A binder for NrdR, a bacterial transcriptional repressor, has to settle on a surface where oily side chains and charges lie close together. The site is built from helices and loops, with isoleucine, valine, phenylalanine and proline interspersed among arginine, lysine and aspartate. The chemical problem is to cover the nonpolar parts without leaving a charged group cut off from both water and a partner.

The target sequence is: MNCPYCSHGEQKVLDSRPARDGDAIRRRRECEGCGRRFTTFEEPEKPRLYVIKSDGSRQLFDREKLLNSLLLACGKRPVTAERLEAAVVNIERDLMDGAELEVSSSDIGEKAMDELFELDSIAYIRYSSVYRAFDCPGDFAEIVRRMQKDARKKRATVV

The starting design, a three-helix minibinder of 66 residues, is: GKYGFTPEQFQEMVQEYLDIALEEAGEGSESPEIVIALLELLINWAKKNGYDKAEKEFEELKEELL

Folding the sequences together gives this model.
């Protein structure tokens, strides 16, 4: 690769180590032209994911935008930012498995609701009210029935 | 819609009432308690506005949690 200081095309690798929980390789390099040292990160090429908006426009998938929407949904809930970051990774991975690399905003919303449902029911309700046409009493039914089972189990256990 | 309100009206009420239910419930409250409080707020809203079908459906859901 071109040296960032002198553009010489050859370096020797001094050190290689796993980085980012094994998702990348950190390499320390020394330029054979100028002798300066620099660090590179090697990771698999990720294809670009595009979001098709309701007006037909295309936007590049914004990981930070999705994370911020999940953080808002989890306001005052016992869900760590770390778990939400993992949820964003899961959503992105699931969308890319489709091999289309173009997804609707509703596809993203459905995946986000699936992740939030496992994390916290209240956050799920808040997110659903913003990012789906959460527009009738029936939208609560599945959540209520799951909560009913959990509430009855807890009462039986406390005996 | 079928219930007498728009999706935007419903979404706004759910967001507002969920915030109220969270504040009233406090940090130690469990999810079913918070949803019951939310449904009570939505039932009162439906009564106030004459949304009879929605009121009935919210009451049925609340009873499933009790």
């Amino acid at each position: 690769m071109n040296c960032p200081y002198c553009s010489h095309g050859e370096q020797k690798v001094l050190d290689s180590r796993p980085a980012r929980d094994g998702d990348a390789i950190r390499r320390r390099r020394e330029c054979e032209g100028c002798g300066r040292r620099f660090t590179t990160f090697e990771e698999p090429e990720k294809p670009r994911l595009y979001v098709i908006k309701s007006d037909g426009s295309r936007q590049l998938f914004d990981r930070e935008k999705l994370l911020n929407s999940l953080l808002l949904a989890c306001g005052k809930r016992p869900v760590t930012a770390e778990r939400l970051e993992a949820a964003v990774v899961n959503i992105e991975r699931d969308l890319m498995d489709g091999a289309e690399l173009e997804v609707s905003s509703s596809d993203i919303g459905e995946k986000a609701m699936d992740e939030l449902f496992e994390l916290d029911s209240i956050a799920y309700i808040r997110y659903s009210s913003v990012y789906r046409a959460f527009d009738c009493p029936g939208d609560f039914a599945e959540i209520v029935r799951r909560m009913q089972k959990d509430a009855r189990k807890k009462r039986a256990t406390v005996v | 819609g079928k219930y007498g309100f728009t999706p935007e009206q419903f979404q706004e009420m759910v967001q507002e009432y969920l915030d109220i239910a969270l504040e009233e419930a406090g940090e130690g409250s469990e999810s079913p308690e918070i949803v019951i409080a939310l449904l009570e707020l939505l039932i009162n809203w439906a009564k106030k506005n004459g949304y009879d079908k929605a009121e009935k459906e919210f009451e049925e859901l609340k009873e499933e949690l009790l």

All structures and effects on binding here are computed, not measured. Each candidate carries one mutation made on the running best, which is initially the starting design. Residues numbered 75 and above belong to the target, and lower numbers to the binder.

The first candidate changes E to F at position 30, a binder loop residue with no stable contact to the target. Compared with the running best, this is predicted to reduce affinity sharply. The modelled complex has no dependable arrangement, so contacts cannot explain the loss. A residue that touches nothing is not necessarily free to change.

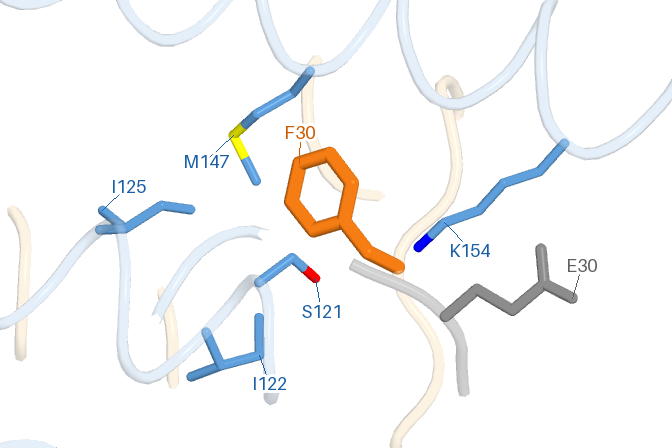
E to F at position 30 near target S121, I122, I125 and M147, with the old side chain gray, the new one orange and target residues blue. Only one of the repeated predictions is pictured each time, with dashes for its possible hydrogen bonds; the text goes by what most predictions agree on, which may be fewer bonds.

Next door, at the start of helix 2, comes S to D at position 31, where the serine rests against target I122. Upon this mutation, the complex is predicted to form much more readily, and the candidate becomes the running best. D31 keeps the I122 contact and adds a salt bridge to target R77. That pairing probably outweighs both the nearby negative charge of target D120 and the loss of binder P32's contact with M147.

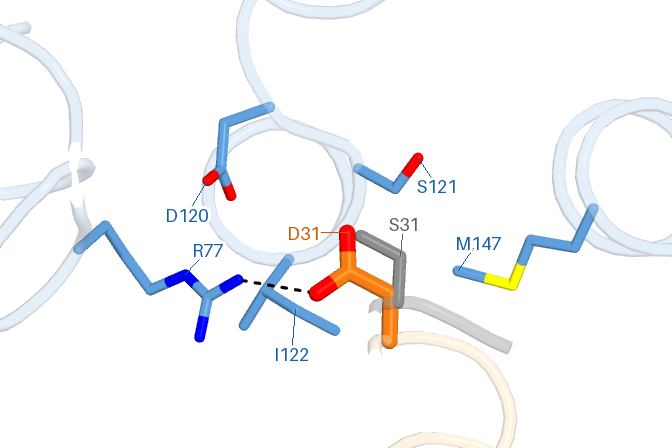
S to D at position 31, with target R77, D120, S121 and I122.

In helix 3, the mutation is E to H at position 57, whose glutamate lies against target P137. This greatly weakens predicted binding. No reliable pose emerges, which leaves the cause open.

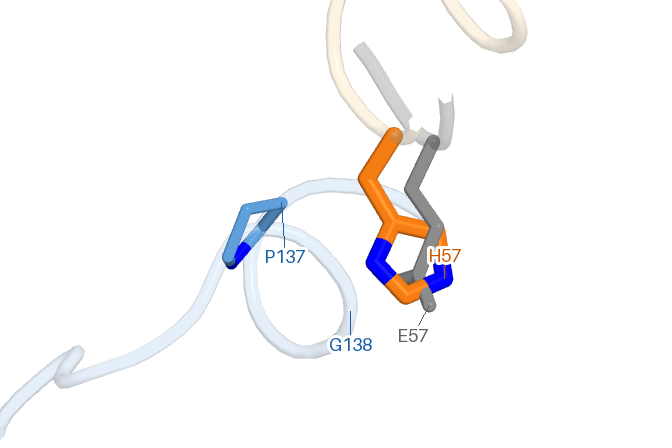
E to H at position 57, with target P137 and G138.

Now take F to K at position 5, a loop residue that only grazes target D135. In predicted binding, the advantage goes to the running best, by a wide margin. K5 finds no lasting partner. Binder E64 gains a salt bridge to R145 but leaves V144, while F10 loses F140 and L61 loses P137. The phenylalanine may help support the binder's nonpolar face in a way lysine cannot.

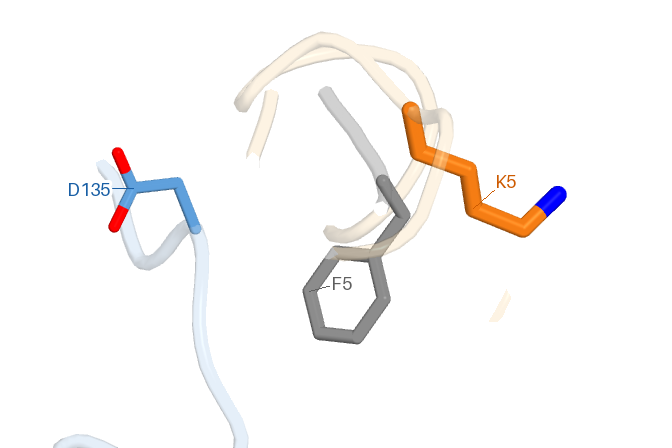
F to K at position 5, with target D135.

The next mutation is Q to E at position 15 in helix 1, where the amide hydrogen-bonds to target S129 and the backbone of R126. In a word, the prediction is worse. E15 merely brushes S129 and V130, and binder L61 loses P137. Glutamine can donate a hydrogen bond to a backbone carbonyl, whereas charged glutamate cannot, which may account for the loss.

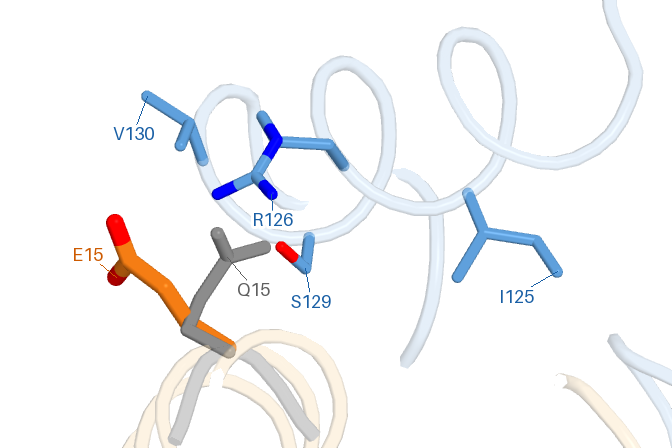
Q to E at position 15, with target R126, S129 and V130.

One helical turn away is Q to R at position 11, where the glutamine touches target A133. Given this mutation, the binder is expected to bind better, and the candidate becomes the running best, carrying both D31 and R11. The arginine lies along S129, R132 and F134, hydrogen-bonds to the F134 backbone and forms a salt bridge with D135. These interactions plausibly offset its closeness to the positive R132.

The surroundings adjust too. Binder E8 pairs with R132, and F5 and F10 reach P137, while F10 gives up D135, V14 leaves F140 and Q15 loses its bond to the R126 backbone.

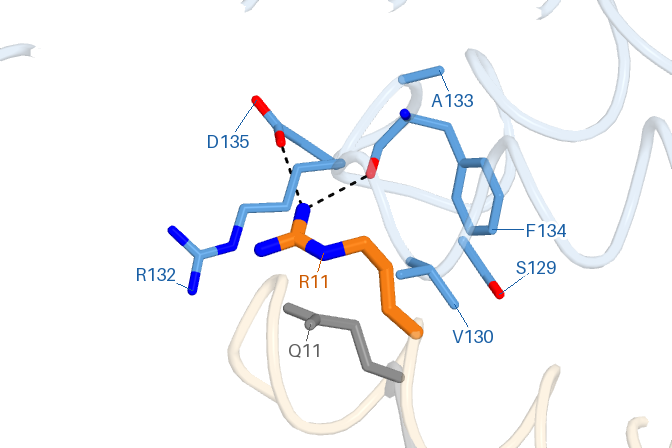
Q to R at position 11, with target S129, R132, A133, F134 and D135.

The following candidate changes R to L at position 11, replacing the side chain that engages target F134 and D135. Relative to the running best, it is predicted to lower affinity greatly. The complex has no trustworthy pose. Leucine offers neither a charge nor side-chain hydrogen bonds, so nonpolar bulk alone seems insufficient here.

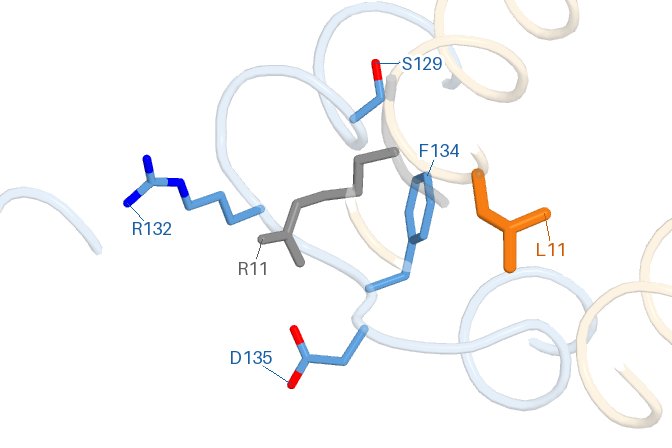
R to L at position 11, overlaid on the earlier design's pose, with target S129, R132, F134 and D135.

Near the binder's N-terminus is K to S at position 2, where the lysine has no persistent target contact. With this mutation, the modelled complex forms about as readily. S2 also stays clear of the target, although binder Q15 picks up V130. This side chain apparently contributes little, and the running best keeps K2.

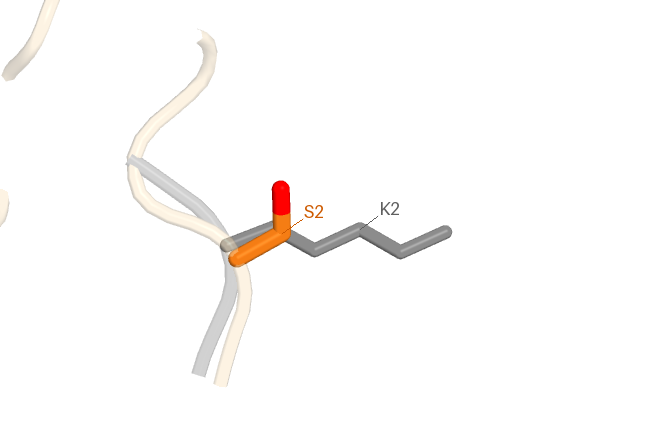
K to S at position 2, with no target residue near enough to draw.

Back in helix 3, consider F to W at position 58, whose ring sits against target P137. The mutation substantially weakens computed binding. The binder adopts a different pose, in which W58 has no regular contact with the target. The larger indole may not fit the space that phenylalanine occupies.

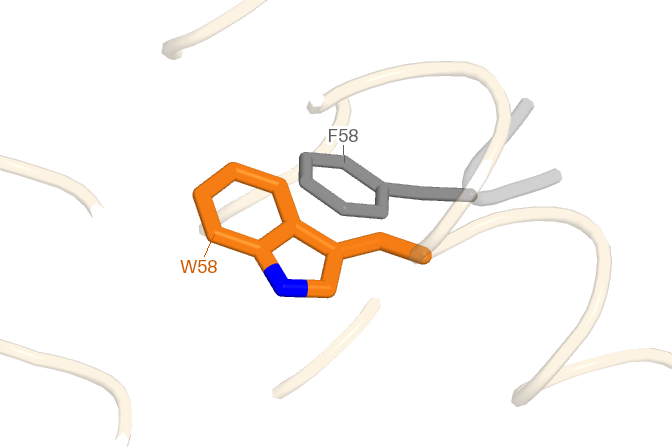
F to W at position 58, with the old binder overlaid on the new pose and no target residue near enough to draw.

Then comes D to M at position 31, where the aspartate pairs with target R77 and touches I122. The running best has a large advantage in predicted binding, and the variant cannot be placed with confidence. Methionine could in principle cover I122 but cannot form the salt bridge. Together with the serine comparison, this suggests that the negative charge matters.

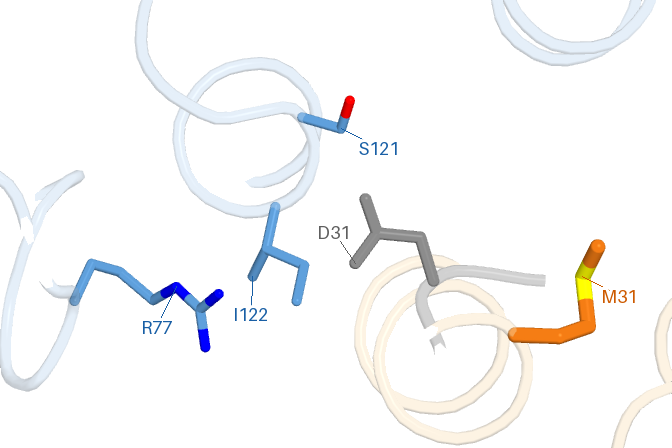
D to M at position 31, with target R77, S121 and I122.

Target I122 also meets helix 1, through the leucine replaced by L to R at position 22. The predicted verdict is much worse. No convincing pose is found, but arginine would bring a charge to a nonpolar contact close to the positive K76 and R77 of the target, a likely mismatch.

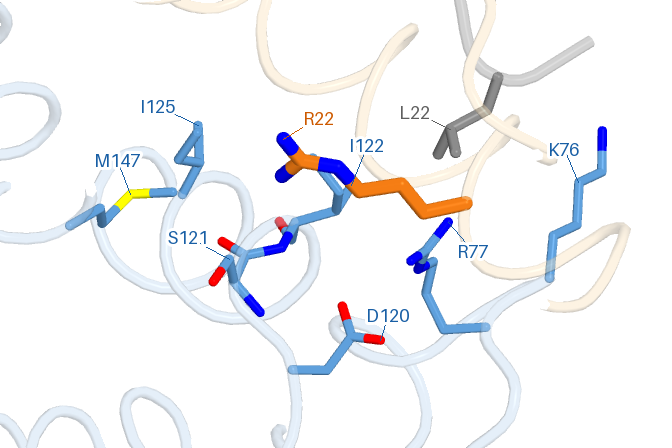
L to R at position 22, overlaid on the earlier design's pose, with target K76, R77 and I122.

E to H at position 57 returns, now on the binder carrying R11, in which the glutamate hydrogen-bonds to the backbone of target G138. With this mutation, the binder is again expected to bind far worse. H57 rests on P137 without that bond. Binder V35 and L38 gain contacts with M147 and F140, but D31 nears the like-charged D120, and the E8–R132 salt bridge, the F10–P137 contact and R11's backbone bond disappear. Since histidine fares badly in both settings, a carboxylate may simply suit the start of this target helix, where backbone NH groups tend to be exposed.

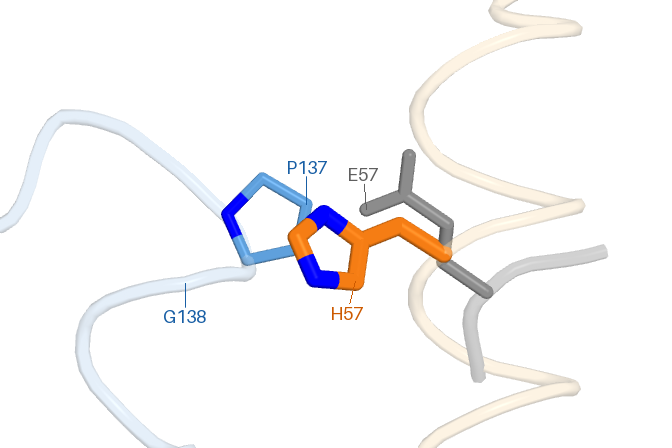
E to H at position 57, with target P137 and G138.

Another candidate makes R to W at position 11, where arginine spans target S129, R132, F134 and D135. Against the running best, this is predicted to cut affinity severely. The binder's placement is uncertain. Tryptophan is large and can donate a hydrogen bond, but it probably cannot reproduce arginine's flexible reach or its charge pairing.

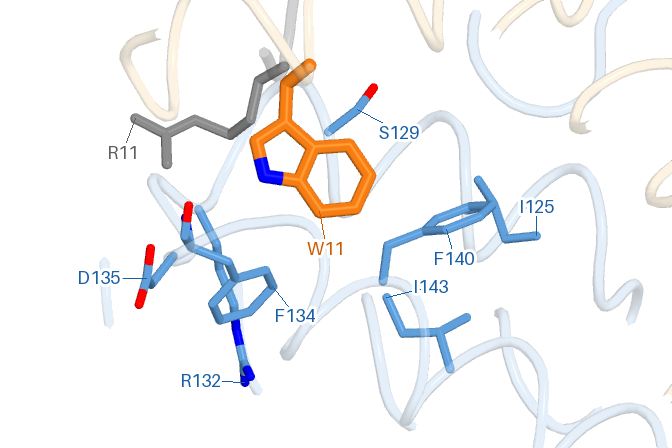
R to W at position 11, with target S129, R132, F134 and D135.

Next is L to F at position 22, again replacing the leucine on target I122. Upon this change, the complex is predicted to form less readily. F22 lies against K76 and R77 instead of I122, and binder D31 gains a contact with S121. The penalty is milder than arginine's, suggesting that nonpolar character helps but leucine's shape fits I122 better.

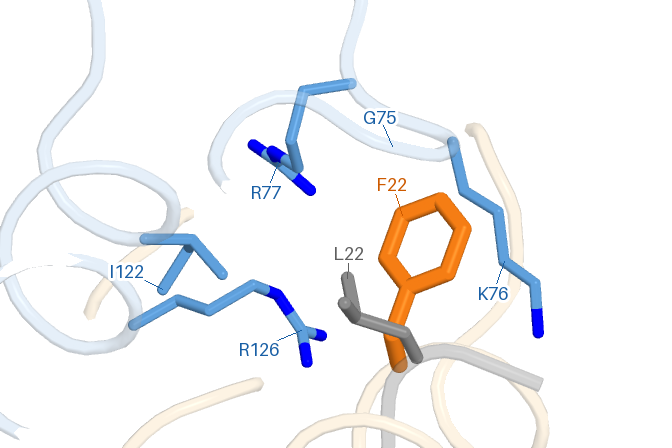
L to F at position 22, with target K76, R77 and I122.

The mutation F to L at position 58 replaces the ring that contacts target P137. It leaves predicted binding essentially as it is, and the running best retains F58. L58 still touches P137, although binder V35 loses V144. Read alongside tryptophan, this suggests that the position needs a moderately sized nonpolar group, aromatic or not.

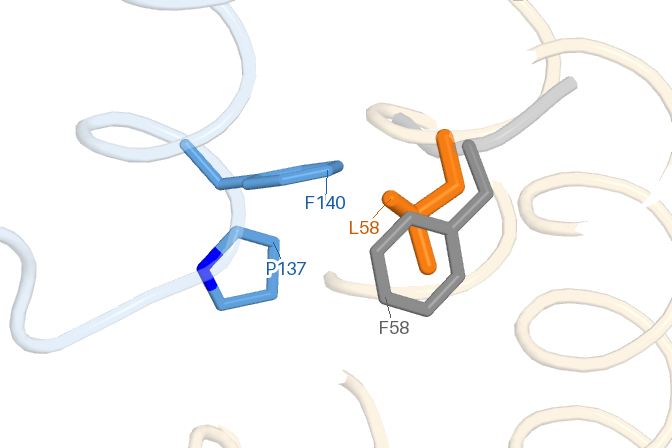
F to L at position 58, with target P137 and F140.

In helix 1, F to D at position 10 alters a residue nestled among target F134, C136, P137 and F140. Predicted binding strongly favors the running best, and the variant has no well-defined pose. Aspartate would remove a broad nonpolar surface and put a charge in an oily patch, both likely to be costly.

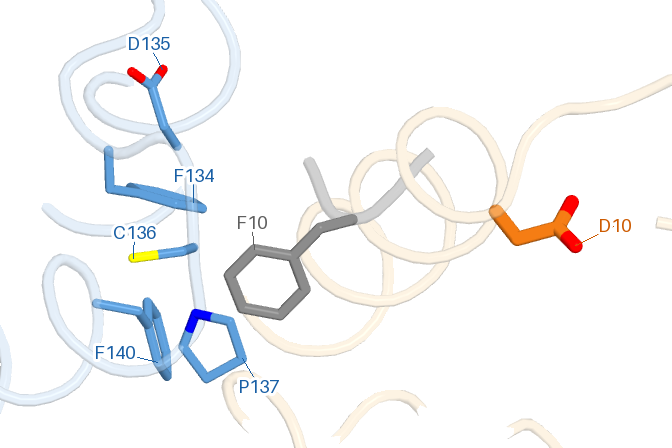
F to D at position 10, overlaid on the earlier design's pose, with target F134, C136, P137 and F140.

A charge reversal follows, E to K at position 8, where the glutamate forms a salt bridge with target R132. In a word, the prediction is neutral, so E8 stays. K8 makes no consistent target contact, and binder L38 gains one with F140. The original bridge may be worth little because water competes for both charges, or the new packing may compensate.

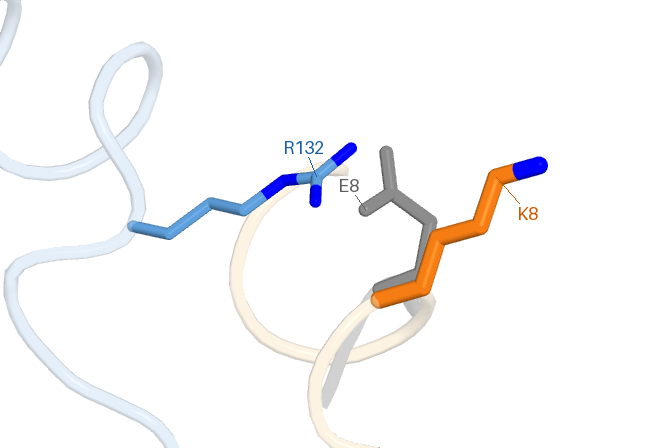
E to K at position 8, with target R132.

Now consider R to P at position 11, replacing the arginine bonded to target D135 and the F134 backbone. Given proline, the binder is expected to bind much worse. The pose shifts, and P11 only skims S129. Binder L38 gains F140, but E8 loses R132, Q15 loses S129 and L18 loses I125. Like leucine and tryptophan, proline cannot pair with D135, and it probably distorts helix 1 as well.

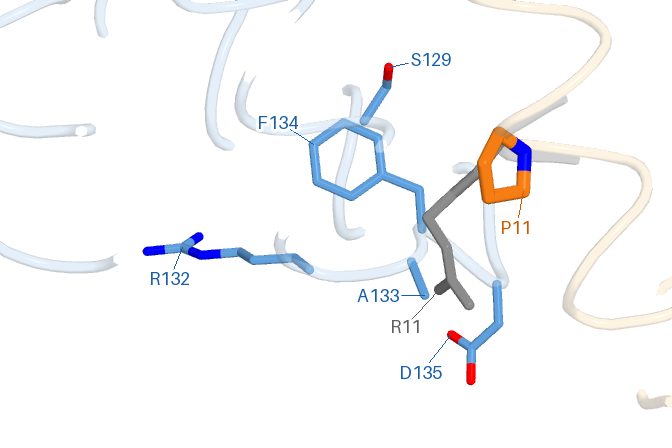
R to P at position 11, with target S129, R132, F134 and D135.

The best design overall combines S to D at position 31 with Q to R at position 11. Its predicted binding is far better than that of the starting design, and its interface is modelled with confidence.

Its sequence is: GKYGFTPEQFREMVQEYLDIALEEAGEGSEDPEIVIALLELLINWAKKNGYDKAEKEFEELKEELL

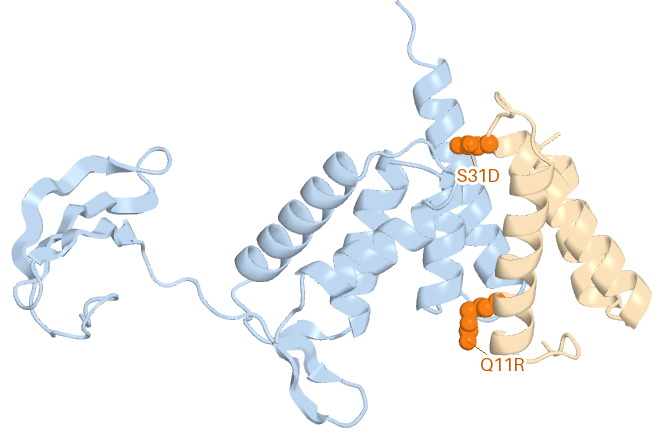
The whole final complex, with the target pale blue, the binder pale orange and the side chains that differ from the start as orange spheres.

For this target, the predictions favor nonpolar packing flanked by well-placed charges. On the binder, that means aspartate at position 31 for target R77, and arginine at position 11 for target D135 and the F134 backbone. They also favor glutamate over histidine at position 57, beside target G138, and glutamine over glutamate at position 15, beside S129.

The nonpolar contacts call for phenylalanine at position 10 against target F134, C136, P137 and F140, and leucine at position 22 against I122. Around target P137, phenylalanine is favored at position 5, and either phenylalanine or leucine serves at position 58. Binder L18, I34, V35, L61 and L65 add packing, and D19, E23 and E64 pair with target R126, K76 and R145, though no mutation tests these residues. Positions 2 and 8 tolerate the substitutions tried.

The predictions argue against charges at nonpolar positions 5, 10 and 22, larger rings at 22 and 58, nonpolar replacements at 11, 30 and 31, and proline within helix 1.